How does a binder grip a helical surface where acids, bases and greasy side chains lie side by side? That is the problem posed by our target, a four helix bundle protein from Lachnospiraceae. Every verdict on binding here, like every structure, comes from computation rather than experiment.

Here is the target: MVYPEGKRTEVKGAEPMNQELEMQAMDFAIHVAELVKYLREEGGNFPLCDRLLTAATGLGCDCRAWSREGSGRVLGRALLLTEEIDYVLEIALRAGYLNDKQSRPIREDCKRLRRQLETCAREIRE

And here is our starting nanobody: DVQLQESGGGLVQAGGSLRLSCAASGSTDSIYSMGWWRQAPGKEREFVARINRYGYINLADSVKGRFTISIDSAENTLALQMNRLKPEDTAVYYCFAYIEEQYWGQGTQVTVSS

Numbering runs sequentially along each chain, not by an antibody scheme. Each step alters the current lead, the best binder so far.

We begin with Arg53Lys/Phe96Tyr. In CDR2, Arg53 forms a salt bridge with target Asp109 but sits near the target's like-charged Arg112; in CDR3, Phe96 grazes target Glu20. Modelled in complex, the variant is seemingly a stronger binder, and becomes the current lead. Lys53 loses the bridge, while Tyr96 hydrogen-bonds to Glu20. That bond may explain the gain, but we cannot separate the two substitutions.

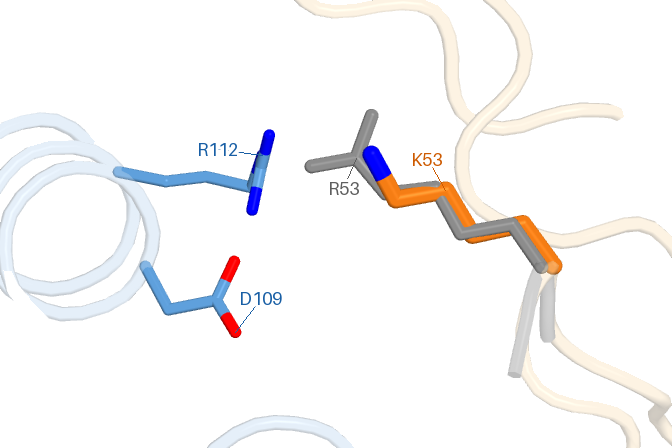
Arg53Lys beside target Asp109 and Arg112, with the old side chain gray, the new one orange and target residues blue. Dashes in these pictures mark polar contacts in a single prediction; some don't hold up in repeat predictions, and the text doesn't count them.

Next, Tyr96Arg replaces that hydrogen-bonding partner of target Glu20. The predicted complex is looser than with the current lead. No reliable pose emerges; perhaps the ring's fit matters more here than an opposite charge.

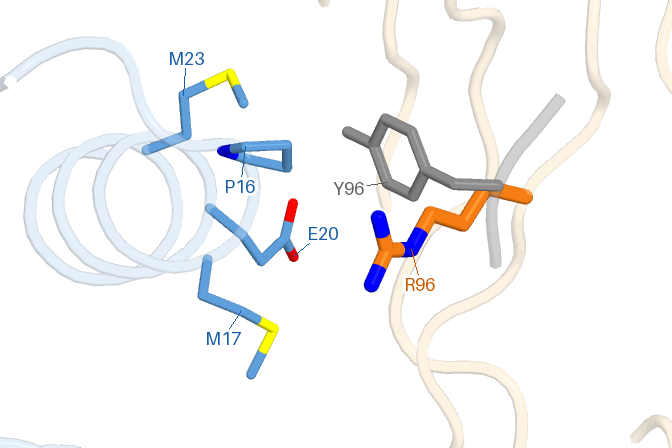
Tyr96Arg near target Pro16, Met17, Glu20 and Met23.

Tyr54Leu/Asn58Arg changes CDR2, where Tyr54 lies against target His31 and hydrogen-bonds to target Asp109, and Asn58 rests on target Met23. We expect this variant to lose affinity. Its placement is uncertain, and although leucine cannot make tyrosine's hydrogen bond, either substitution could be responsible.

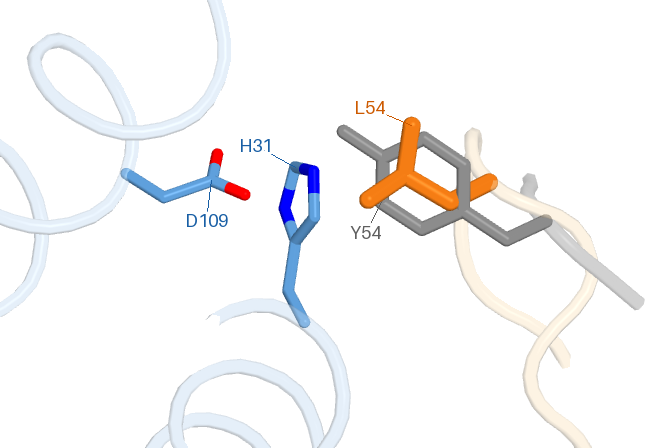
Tyr54Leu beside target His31 and Asp109.

Now take Arg50Met. This CDR2 arginine lies across the target's Glu20 and Met23, forming salt bridges with its Glu20 and Asp27. Owing to the substitution, the modelled complex weakens greatly. It has no dependable pose, plausibly because methionine offers a long chain but nothing to pair with the acids.

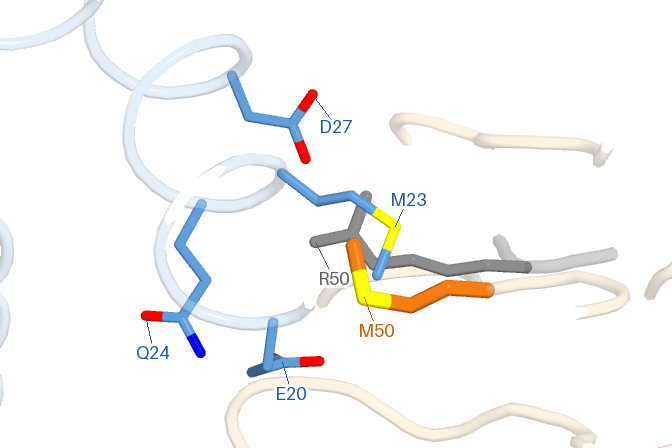
Arg50Met among target Glu20, Met23, Gln24 and Asp27.

Tyr98Arg exchanges a CDR3 ring nestled among target Glu20, Gln24, Arg112 and Gln116. It is predicted to disfavor complex formation strongly. We get no trustworthy geometry, but losing the ring and adding positive charge near Arg112 could both hurt.

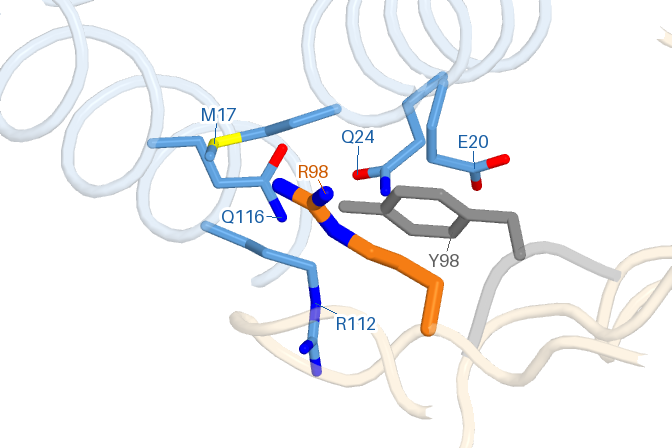
Tyr98Arg among target Glu20, Gln24, Arg112 and Gln116.

Glu100Arg reverses a CDR3 charge that pairs with target Arg112 and Arg115. This leaves the binder's computed hold about as it was, and we keep the current lead. Arg100 finds no lasting partner, and binder Tyr98 loses touch with Arg112. The lost bridges may be worth little, as often happens when water competes for charges.

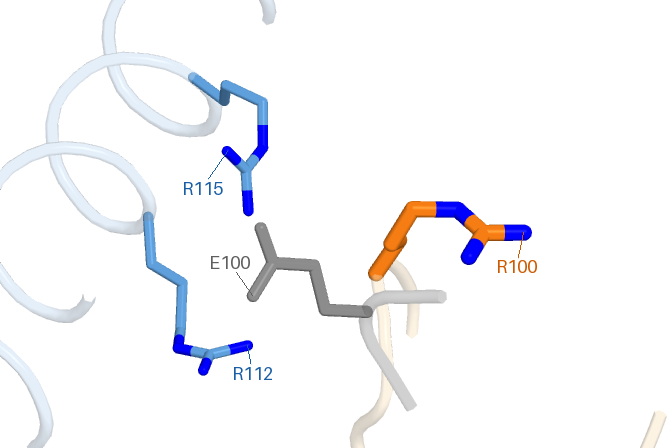
Glu100Arg beside target Arg112 and Arg115.

The next step is Asn58Arg alone, at the position resting on target Met23. In the model, this variant is seemingly a weaker binder. Arg58 keeps that contact and bridges to target Asp27, but binder Arg50 and Tyr98 lose packing against target Glu20 and Arg112, respectively. The added arginine may unsettle better interactions.

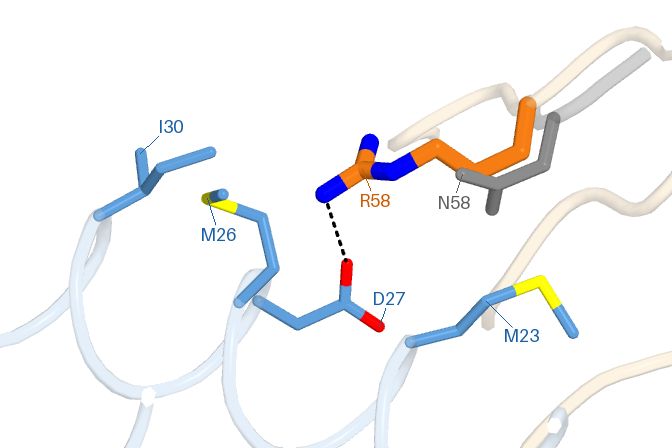
Asn58Arg near target Met23, Met26, Asp27 and Ile30.

Tyr56Asn shrinks a CDR2 side chain that leans on target Asp27 and Ile30. The predicted complex is about as tight as with the current lead, which stays. Asn56 only brushes Asp27, suggesting that the ring's packing is dispensable.

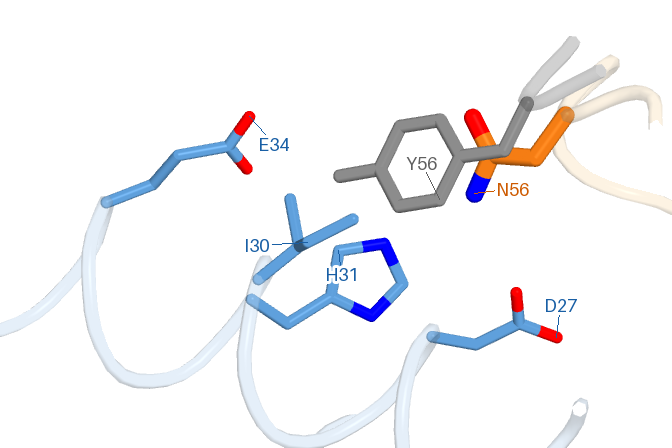
Tyr56Asn near target Asp27, Ile30, His31 and Glu34.

With Tyr96Lys, a flexible amine replaces the phenol bonded to target Glu20. The variant is expected to lose a great deal of affinity. As with arginine, no convincing pose appears, so positive charge seems a poor replacement for this ring.

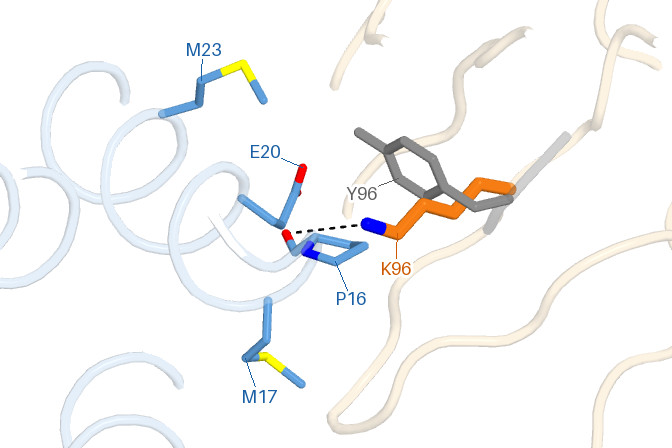
Tyr96Lys near target Pro16, Met17, Glu20 and Met23.

Arg50Trp puts a broad aromatic group where arginine bridges target Glu20 and Asp27. With this substitution, the computed complex weakens sharply. The binder cannot be placed reliably; presumably a bulky, neutral indole leaves those acids unsatisfied.

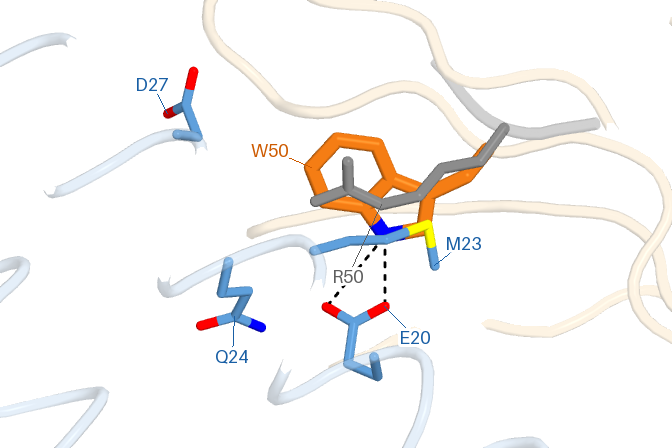
Arg50Trp among target Glu20, Met23, Gln24 and Asp27.

Tyr56Phe removes just the hydroxyl from the ring lying on target Asp27 and Ile30. The prediction is that this strongly disfavors complex formation. There is no clear pose, and the old contacts do not explain the result. Since asparagine is tolerated, a polar group may matter more here than a ring.

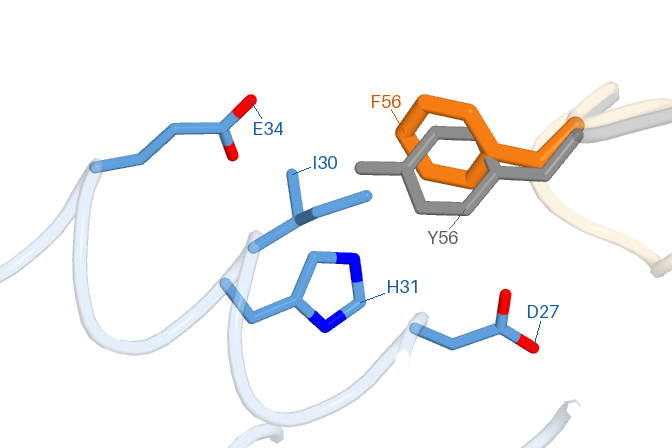
Tyr56Phe, overlaid on the earlier design's pose, near target Asp27, Ile30, His31 and Glu34.

Tyr98Phe makes the same change amid target Glu20, Gln24, Arg112 and Gln116. It leaves the predicted hold tighter, and we carry it forward. Phe98 keeps the other contacts while trading Arg112 for target Met17. This position probably relies on aromatic packing, with no need for a hydroxyl.

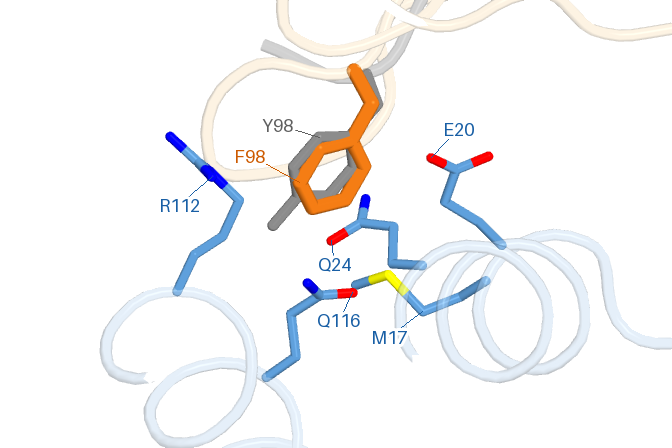
Tyr98Phe among target Met17, Glu20, Gln24, Arg112 and Gln116.

Now consider Arg50Leu/Tyr54Phe. Arg50 pairs with target Glu20 and Asp27, while Tyr54 touches target His31 and hydrogen-bonds to target Asp109. The modelled variant is seemingly a far weaker binder. Its pose is unresolved. Losing the arginine's bridges would fit our earlier steps, though the missing hydroxyl may contribute.

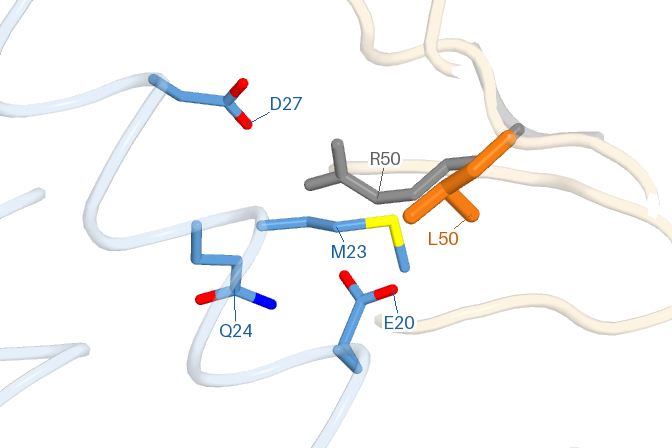
Arg50Leu, overlaid on the earlier design's pose, among target Glu20, Met23, Gln24 and Asp27.

Glu100Asp shortens the acid that, in the current lead, pairs with target Arg115. The complex is predicted to be far tighter, and this becomes the current lead. Asp100 keeps the bridge, and the binder's framework Trp37 gains contact with target Glu15. A shorter chain may sacrifice less freedom on binding or let the nanobody seat better, though the contacts hardly explain so large a gain.

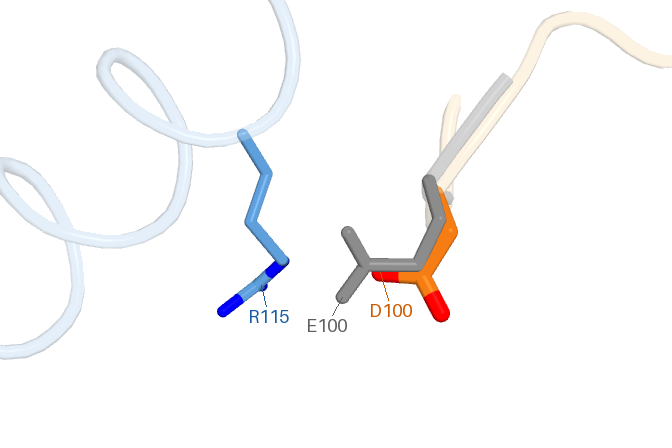
Glu100Asp beside target Arg115.

Tyr32Asn/Gln102Val alters two loops. In CDR1, Tyr32 lies against target Gln24 and Arg112 and hydrogen-bonds to target Asp27; in CDR3, Gln102 bonds to the backbone of target Pro16 and Met17. We expect a large loss of affinity. Asn32 now bonds to Arg112 and Val102 touches Met17, but the former hydrogen bonds are gone. New contacts here and elsewhere apparently cannot compensate, and we cannot apportion the blame.

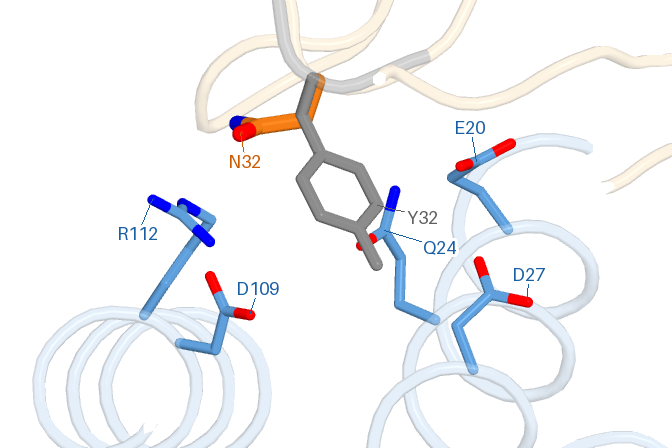
Tyr32Asn near target Gln24, Asp27 and Arg112.

Arg50Thr puts a small polar residue in place of the bridge to target Glu20 and Asp27. As a result, the modelled complex weakens. Thr50 scarcely reaches target Met23, and Asp27 gains a hydrogen bond from binder Asn58 while losing that from binder Tyr32. This rearrangement seems to cover only part of what arginine supplies.

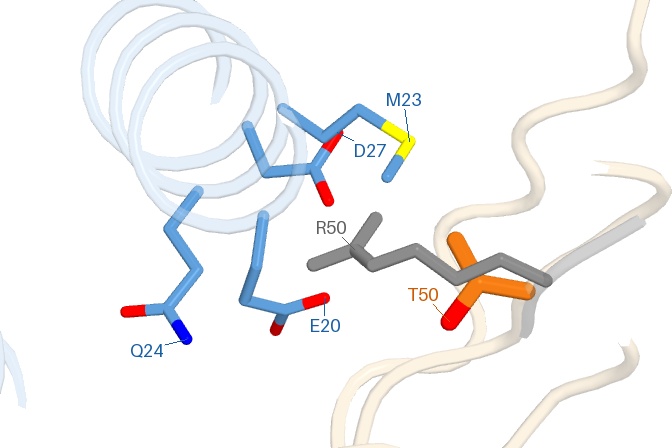
Arg50Thr among target Glu20, Met23, Gln24 and Asp27.

Tyr32Leu/Lys53Tyr replaces both the ring bonded to target Asp27 and the lysine near target Arg112. The pair is predicted to disfavor complex formation heavily. Tyr53 hydrogen-bonds to target Asp109, but Leu32 retains only its contact with Arg112. Tyr32 is again a suspect, although no substitution tests it alone.

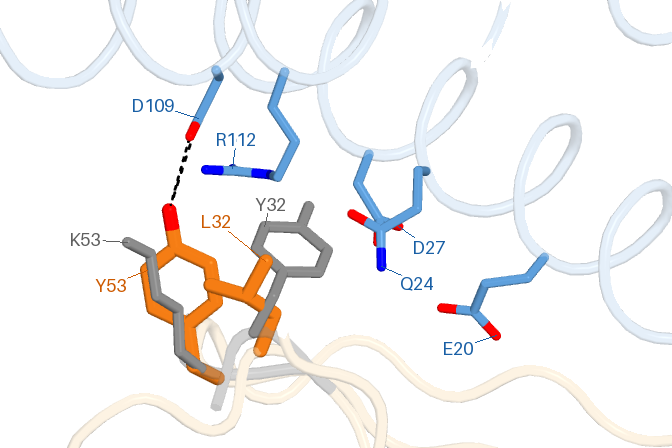
Tyr32Leu/Lys53Tyr near target Gln24, Asp27, Asp109 and Arg112.

Our best design overall thus carries Arg53Lys/Phe96Tyr/Tyr98Phe/Glu100Asp. Its interface is confidently modelled, and it is predicted to bind far better than the starting nanobody.

Here is its sequence: DVQLQESGGGLVQAGGSLRLSCAASGSTDSIYSMGWWRQAPGKEREFVARINKYGYINLADSVKGRFTISIDSAENTLALQMNRLKPEDTAVYYCYAFIDEQYWGQGTQVTVSS

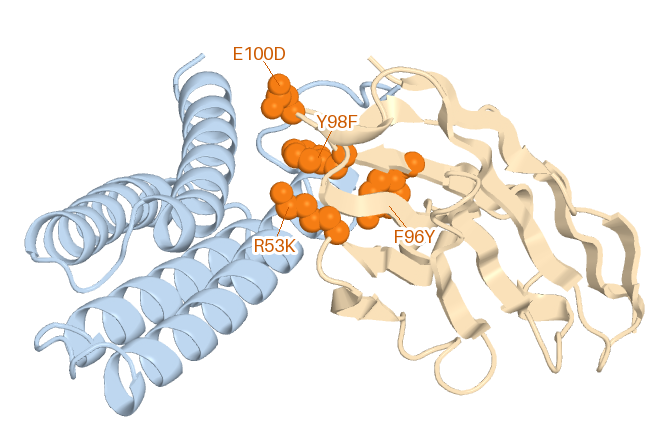
The whole final complex, with the target pale blue, the binder pale orange and side chains that differ from the start as orange spheres.

So what does this target want? The predictions favor a binder with Arg50 pairing with target Glu20 and Asp27, Tyr96 offering a hydroxyl to that same Glu20, a plain aromatic ring at 98, and a short acid at 100 facing target Arg115. Around these, the binder's framework Trp37 and Trp104 cover target Pro16, and its Phe47 covers target Met23, though none is varied here. Keeping the binder's hydrogen-bonding Tyr32, Tyr54 and Gln102 also looks prudent, on the evidence of paired substitutions only.

The predictions argue against neutral replacements at binder position 50, lysine or arginine at 96, and arginine at 58 or 98. At 56 they accept tyrosine or asparagine but not phenylalanine. Even beside the target's acids, then, they favor positive charge only where it fits, and a hydroxyl has to be judged one position at a time.